The surface of sulfopyruvate decarboxylase covered by the binder was a patch of helices flanked by strands and loops. The starting design was a 77-residue minibinder. All structures and effects on binding described here were computed, not measured.

Target sequence: MSPVCLHSSLKVYEALKAQGVRIVSALPETWLVHLIRLAEEDPEVSLVRLAKEEEGVGVSMGAHLAGARSAMLMQNHGLFASVNGLISGAQLYRIPLLMLVSDRGWFGETHPWQTEGGLLTRRVLDALAVPWRELHDAAEAQQAVADAMALAQASLRPVALLLTRDLMWEEEG

Starting binder: GRKLSPRKKVFGDSDSERLERFEELAKELEDDFFAVKVVQNPDTTKIIFQIGSTITVVVRKKNKIEIEIFTLDDDDQ

Folding the sequences together gives this model.
Amino acid sequence: MSPVCLHSSLKVYEALKAQGVRIVSALPETWLVHLIRLAEEDPEVSLVRLAKEEEGVGVSMGAHLAGARSAMLMQNHGLFASVNGLISGAQLYRIPLLMLVSDRGWFGETHPWQTEGGLLTRRVLDALAVPWRELHDAAEAQQAVADAMALAQASLRPVALLLTRDLMWEEEG
Amino acid sequence: GRKLSPRKKVFGDSDSERLERFEELAKELEDDFFAVKVVQNPDTTKIIFQIGSTITVVVRKKNKIEIEIFTLDDDDQ
Repeated sequence: MSPVCLHSSLKVYEALKAQGVRIVSALPETWLVHLIRLAEEDPEVSLVRLAKEEEGVGVSMGAHLAGARSAMLMQNHGLFASVNGLISGAQLYRIPLLMLVSDRGWFGETHPWQTEGGLLTRRVLDALAVPWRELHDAAEAQQAVADAMALAQASLRPVALLLTRDLMWEEEG
Repeated sequence: GRKLSPRKKVFGDSDSERLERFEELAKELEDDFFAVKVVQNPDTTKIIFQIGSTITVVVRKKNKIEIEIFTLDDDDQ
């Protein structure tokens, strides 16, 4: 059974709904399992299942042009796979979009193959000039998502929230 | 082979200012790398852009917007 925190996922999802997010894009990812299911089951939200993460940039650009708010859900390795779309698509064309990025491979990580991605996530975001902050506490989810969406809209660019291990992972298991 | 795998989403009304800004940027940039194309007819505006192997088509018809996504398959590994 996955020890992914349902409470935190519900708080993050409700925060997305409060911001009027109608479109969520994702590939399957362990920490996002509850968020993806919540989007799938919600009749007010369209879940776009991706073949690869870069497609989500196009989805969010299209959503914005259509007057709808969106969120991209991804693991940090999916961020690396989306770099071209972020630079030459969303940033070049001044498209606000919100990324929720599973912060795999950071403090608490035990799987060697995740560690290089975790070590590089923040550096890659900085190199892309994508504003970001970490979300550690479910109680802060509503304000964090609201602030991230507001910054994306005001600056016309991608903004990222890092979903940390202590937010998304239950040790009680 | 080469096949397009469209995933269509249909959305309601849009802010036409967003489309206008996008069209202006596409013209200014003359973006050959992403193959941005704008097709205007009396009742319809179609915006086509490609990011990597993904083609996104935005069709504005008055206040209705439809988004189509096509994925180009790589046939050689």

The target's helices carried small residues such as Gly58, Gly62 and Ala66 among the larger Met61, Leu65 and Tyr93, with Glu54 and Glu55 adding negative charge. Ile23 and the stretch from Ser46 to Arg49 lay in strands, and Arg22 in a loop. Each mutant was compared with the template, meaning the best design up to that point. The first template was the starting design, which could not be placed on the target with confidence.

## Mutant 1: F11Y

This replacement added a hydroxyl to Phe11, in the binder's first strand, which had no reliable contacts to begin with. The mutant ranked about the same and was not kept. Tyr11 formed no lasting contact with the target, so the hydroxyl apparently found no partner.

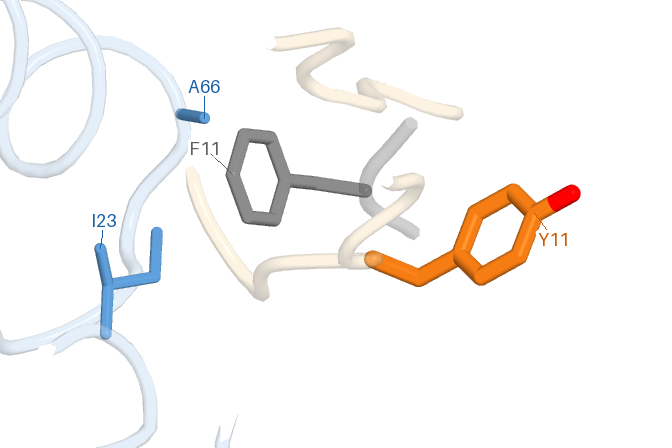
F11Y is shown near target Ile23 and Ala66, with the old side chain in gray, the new one in orange and target residues in blue. Only one of the repeated predictions is pictured each time, with dashes for its possible hydrogen bonds; the discussion ignores those that don't recur across predictions.

## Mutant 2: F22Y+L25Q

Phe22 and Leu25, hydrophobic residues in the binder's first helix with no contacts yet established, were both made more polar. The pair ranked lower and was dropped. Its placement remained uncertain, leaving no contacts to explain the result or to divide it between the replacements.

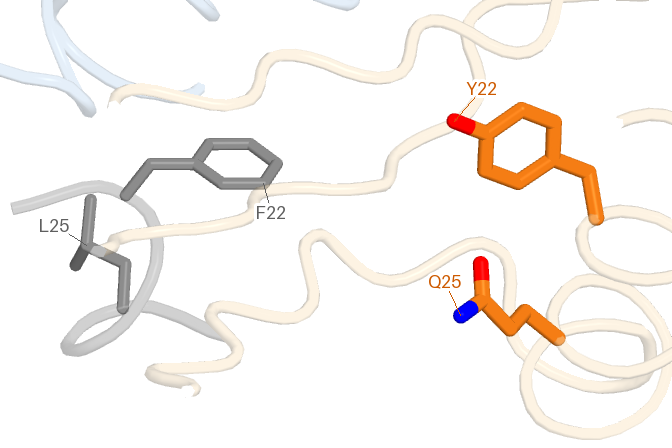
F22Y+L25Q is shown with the old binder overlaid on the new pose and no target residue near enough to draw.

## Mutant 3: F11M+F49R

Binder Phe11 in the first strand and Phe49 in the third, neither with known target partners, gave way to a flexible methionine and a charged arginine. The result was a predicted loss, and the template stayed. This mutant also lacked a trustworthy pose, so neither replacement could be singled out.

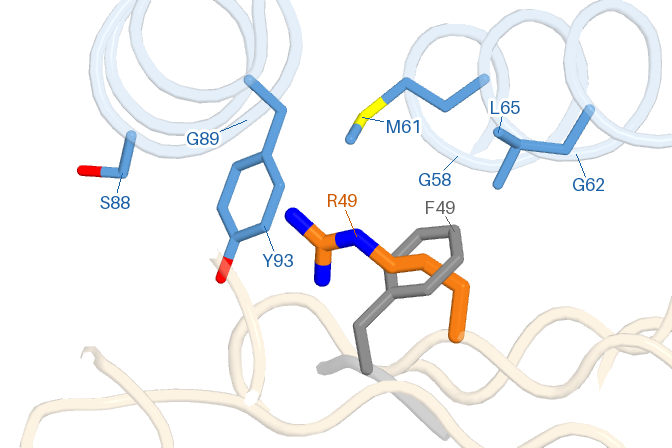
F49R is shown with target residues including Gly58, Met61, Gly62 and Leu65.

## Mutant 4: K9R+D15E

These replacements preserved the charges of Lys9, in the binder's first strand, and Asp15, in the following loop. Neither original residue had a defined contact. The ranking was essentially unchanged, and the pair was set aside. Arg9 held no consistent contact and Glu15 only grazed target Leu65, which probably added too little to matter.

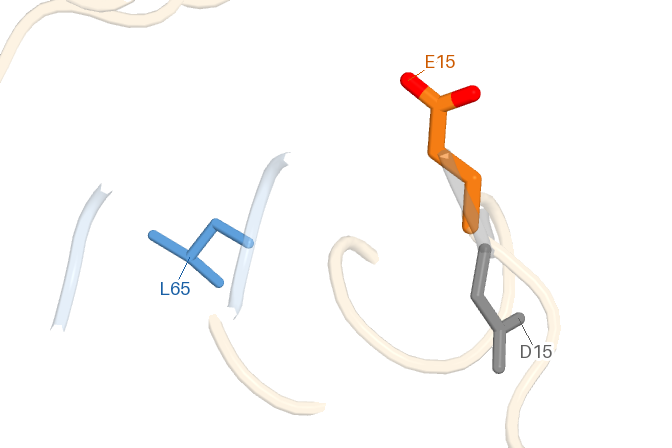
D15E is shown beside target Leu65.

## Mutant 5: R18F

An aromatic ring took the place of Arg18 in the binder's first helix, another residue without assignable contacts. The mutant ranked worse and was discarded. The model still could not settle on a position for the binder, so the cause was unclear.

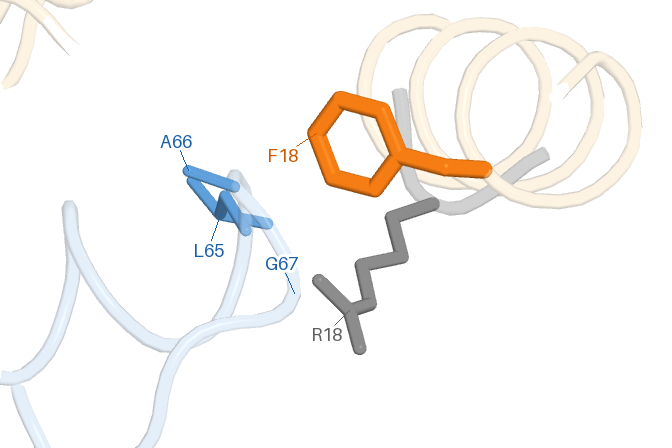
R18F is shown near target Leu65, Ala66 and Gly67, with the old binder overlaid on the new pose.

## Mutant 6: S14K+F49I

Binder Ser14, in a loop, became lysine, and Phe49, in the third strand, became isoleucine. Neither had a dependable contact beforehand. The mutant was predicted to bind better and became the template.

Ile49 rested against target Gly58 and Met61, while Lys14 made no persistent contact. Glycine leaves a helix surface exposed to close approach, and a compact, branched hydrocarbon may have fitted there better than a broad ring or the charged arginine tried earlier. This made F49I the likelier contributor, although neither replacement was tested alone.

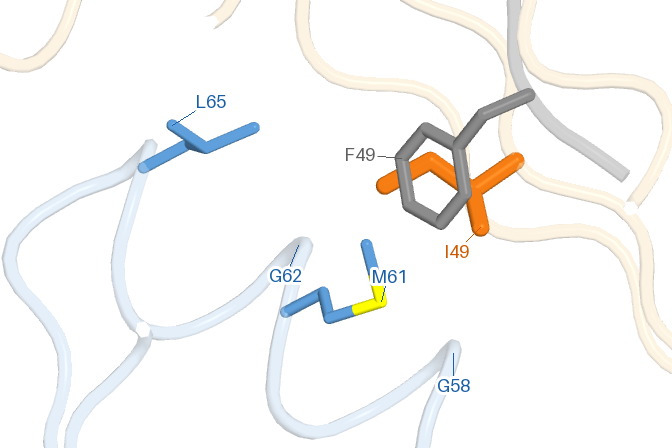
F49I is shown with target Gly58, Met61, Gly62 and Leu65.

## Mutant 7: L25Q

The replacement of Leu25 by glutamine returned on its own, now in a template where this binder residue lay against target Tyr93. The rank held about level, and leucine was retained.

Gln25 had no regular partner, and the pose shifted. Binder Leu29 left Tyr93, while Ile51 and Ser53 lost their hold on target Glu55. In exchange, binder Ile47, Ile51 and Thr56 met target Ala66, Gly85 and Gly58, respectively. The gains and losses may have roughly cancelled.

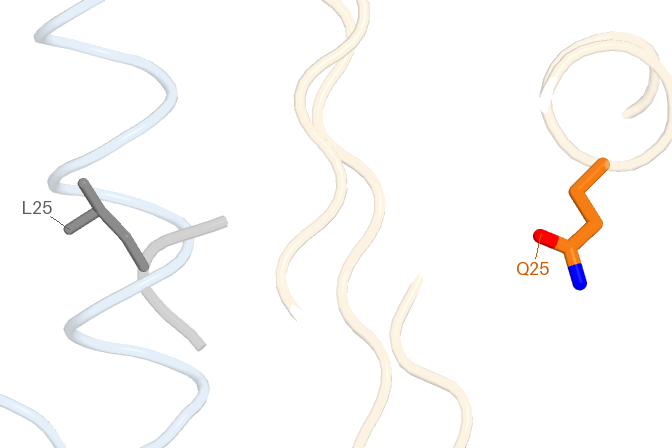
L25Q is shown with the old binder superimposed on the new pose and no target residue within drawing distance.

## Mutant 8: R2W

Arg2, at the start of the binder's first strand, only brushed target Leu47 before its replacement by tryptophan. There was no appreciable predicted gain or loss, and the template was unchanged. Trp2 did not engage the target, and binder Ile69 lost contact with target Ile23. The position seemed too peripheral for a large hydrophobic side chain to help.

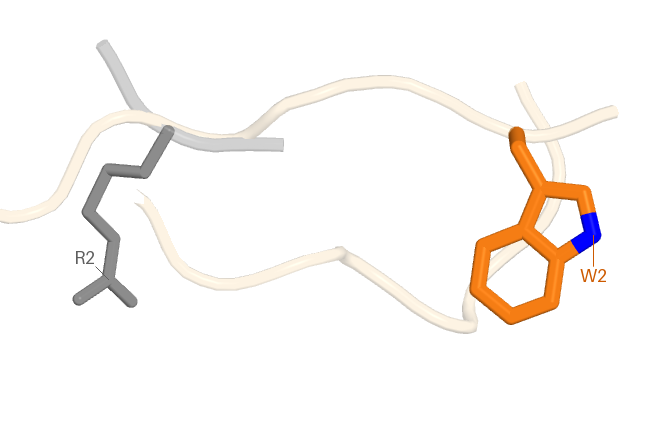
R2W is shown with the old binder laid over the new pose and no target residue close enough to appear.

## Mutant 9: R7Q

Arg7, in the binder's first strand, pressed against target Arg22, bringing like charges together. With neutral glutamine in its place, the modelled interaction got stronger, and R7Q joined the template.

Gln7 lay against target Val48 and hydrogen-bonded to the backbone of Arg49. The replacement probably both relieved repulsion and supplied an amide suited to the target's strand. The gain came even though binder Ile67 lost contact with target Gly62, and Ile69 with Ile23 and Val59.

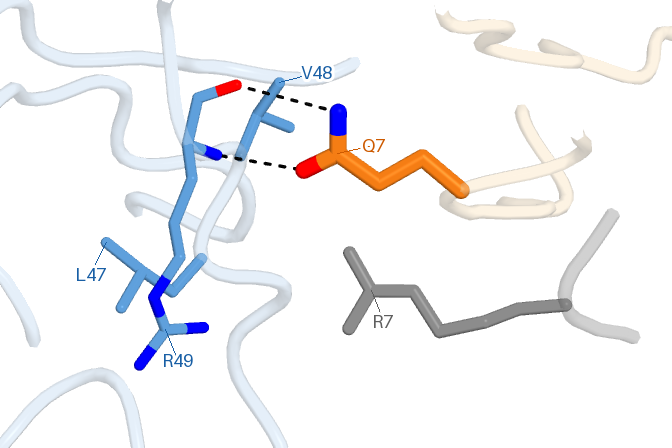
R7Q is shown with target Leu47, Val48 and Arg49, the old binder being overlaid on the new pose.

## Mutant 10: A26R

Ala26, in the binder's first helix, made glancing contact with target Tyr93 and was exchanged for the much longer arginine. The mutant ranked alongside the template and was not adopted. Arg26 found no stable partner, and the binder took a different pose. The contacts did not explain why the ranking held, but a similar rank clearly did not guarantee a similar interface.

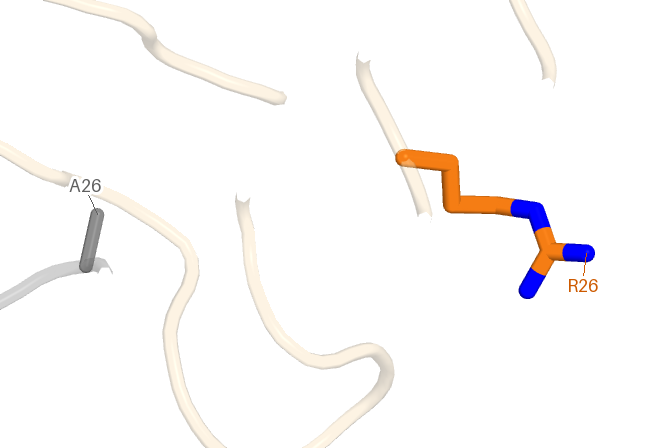
A26R is shown with the old binder overlaid on the new pose and no target residue in drawing range.

## Mutant 11: R18E+I65N

Binder Arg18, which leaned on target His64, had its charge reversed. Ile65, which touched target Ala66 from the fifth strand, became a polar asparagine. This mutant was predicted to bind worse, so both original residues stayed.

Glu18 made no sustained contact, and Asn65 merely skimmed target Arg22. The pose shifted, costing the hydrogen bonds from binder Gln7 to the Arg49 backbone and from the Ser53 backbone to Glu55. New contacts, including one between binder Ser53 and target Lys52, apparently did not compensate. Either replacement, or both, could have been responsible.

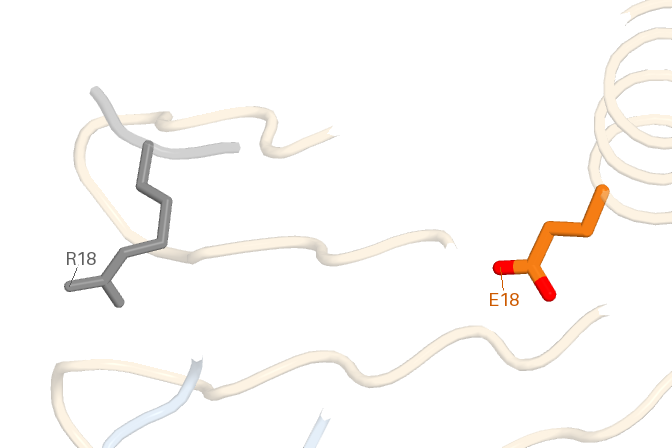
R18E is shown with the old binder placed on the new pose and no target residue near enough to include.

## Mutant 12: Q7Y

Tyrosine replaced binder Gln7, which touched target Val48 and hydrogen-bonded to the Arg49 backbone. The mutant ranked lower, and glutamine remained.

Tyr7 kept neither interaction. As the pose moved, binder Lys8 and Val10 also came away from target Ser46 and Ile23, although new contacts formed with Ala66 and Gly58. Since tyrosine is neutral too, lack of positive charge seemed to be only part of glutamine's advantage. Its slim shape and amide probably mattered as well.

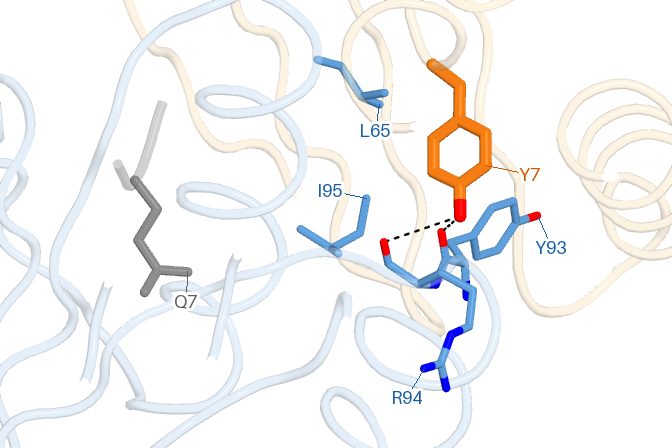
Q7Y is shown with target Leu65, Tyr93, Arg94 and Ile95, the old binder being superimposed on the new pose.

## Mutant 13: L19Y

Leu19, in the binder's first helix, sat against target Leu65 and was changed to tyrosine. The modelled interaction got weaker, and the replacement was left behind. Tyr19 had no consistent contact, and the binder adopted another pose. A bulkier, rigid ring may have been unable to reproduce the fit between the leucines.

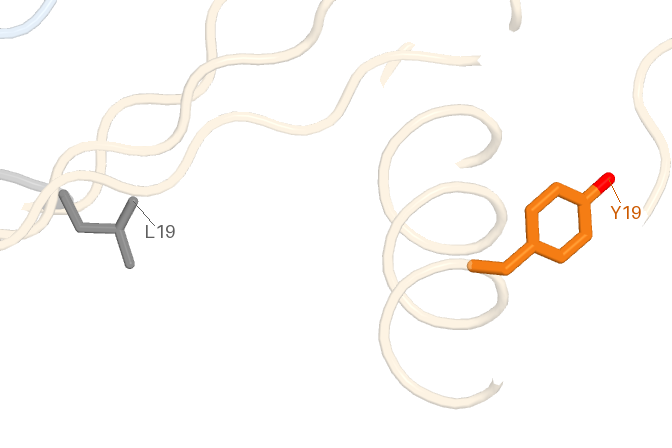
L19Y is shown with the old binder overlaid on the new pose and no target residue close enough to draw.

## Mutant 14: L29M

Binder Leu29, in the first helix, contacted target Leu92 and Tyr93. Methionine, also hydrophobic but unbranched, replaced it. The predicted gain was large, and this mutant became the template.

Met29 kept Tyr93 and reached Leu65 instead of Leu92. Around it, binder Arg18 gained contact with target Ala66, Leu25 with Leu65, and Glu28 with Tyr93. Binder Val36 lost Tyr93, and Ile67 lost Ala63. Methionine's length and flexibility probably let it bridge Leu65 and Tyr93, allowing more of the helix to settle onto the target.

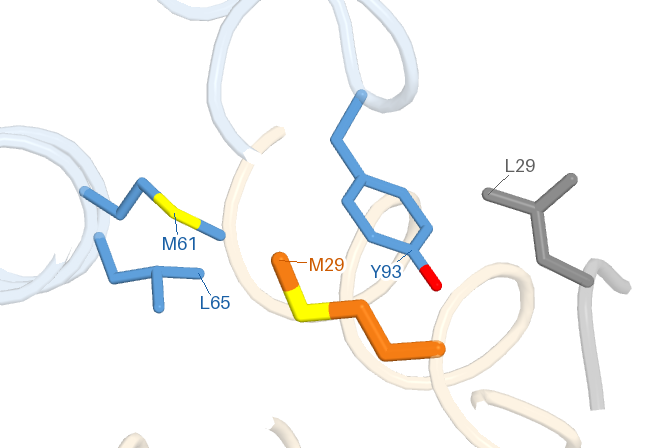
L29M is shown with target Met61, Leu65 and Tyr93.

## Mutant 15: G12D

Gly12, in the loop after the binder's first strand, lightly touched target Arg22 and Ala66. With aspartate there, the mutant ranked far worse, and glycine was kept.

Asp12 formed no lasting contact, despite the apparent opportunity to pair with Arg22. Binder Gln7 lost its hydrogen bond to the Arg49 backbone, and Thr56 lost target Val59. The loop may have needed glycine's small size or backbone freedom to keep the neighboring strand in place.

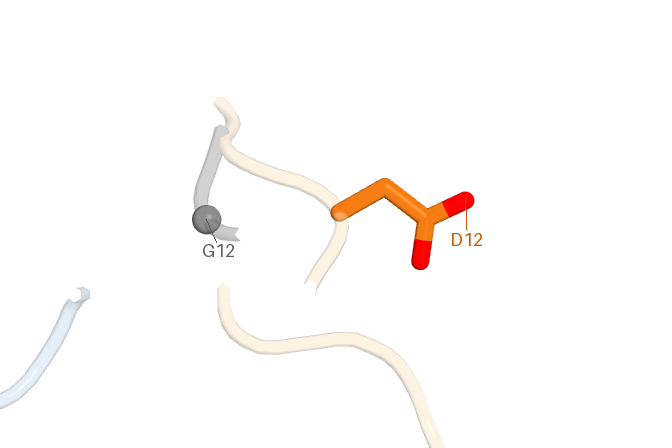
G12D is shown with the old binder laid over the new pose and no target residue near enough to appear.

## The resulting design

The best design was mutant 14, carrying R7Q+S14K+L29M+F49I. It ranked far better than the start and had a confidently predicted interface.

Final binder: GRKLSPQKKVFGDKDSERLERFEELAKEMEDDFFAVKVVQNPDTTKIIIQIGSTITVVVRKKNKIEIEIFTLDDDDQ

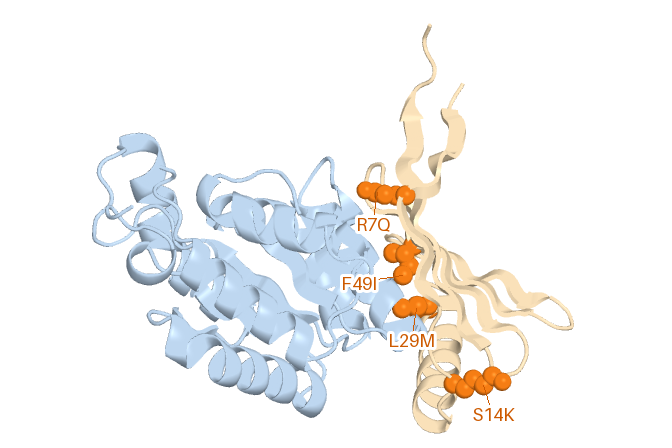
The final complex is shown with the target in pale blue, the binder in pale orange and the side chains that differ from the start as orange spheres.

## What the predictions favored

At the center of the site, the predictions favored hydrophobic side chains around target Leu65 and Tyr93. Flexible Met29 bridged them, while binder Phe22, Leu25, Ile47 and Val58 also covered Leu65. Branched aliphatic residues suited the glycine-rich helix face, with binder Ile49 on target Gly58 and Met61, and Val58 and Ile67 on Gly62 and Ala66. Binder Phe34 covered target Asn84, Gly85 and Ser88.

Around this core, the models favored well-placed hydrogen bonds. A neutral amide at binder position 7 reached the target's Arg49 backbone, beside the bond from Lys8 to the Leu47 backbone. Binder Ser53 and Thr54 bonded to target Glu55, Arg21 to His64, and Asp32 to Tyr93. Many of these supporting positions were never varied, so their best side chains remained unknown.

The predictions argued against a positive charge at binder position 7 near target Arg22, tyrosine at 7 or 19, and especially aspartate in place of Gly12. Phenylalanine at 18 also fared worse, as did the combination R18E+I65N. Larger side chains at the marginal positions 2 and 26 brought nothing. Overall, the predictions favored a close hydrophobic fit over the target's helices, bordered by polar groups with specific partners.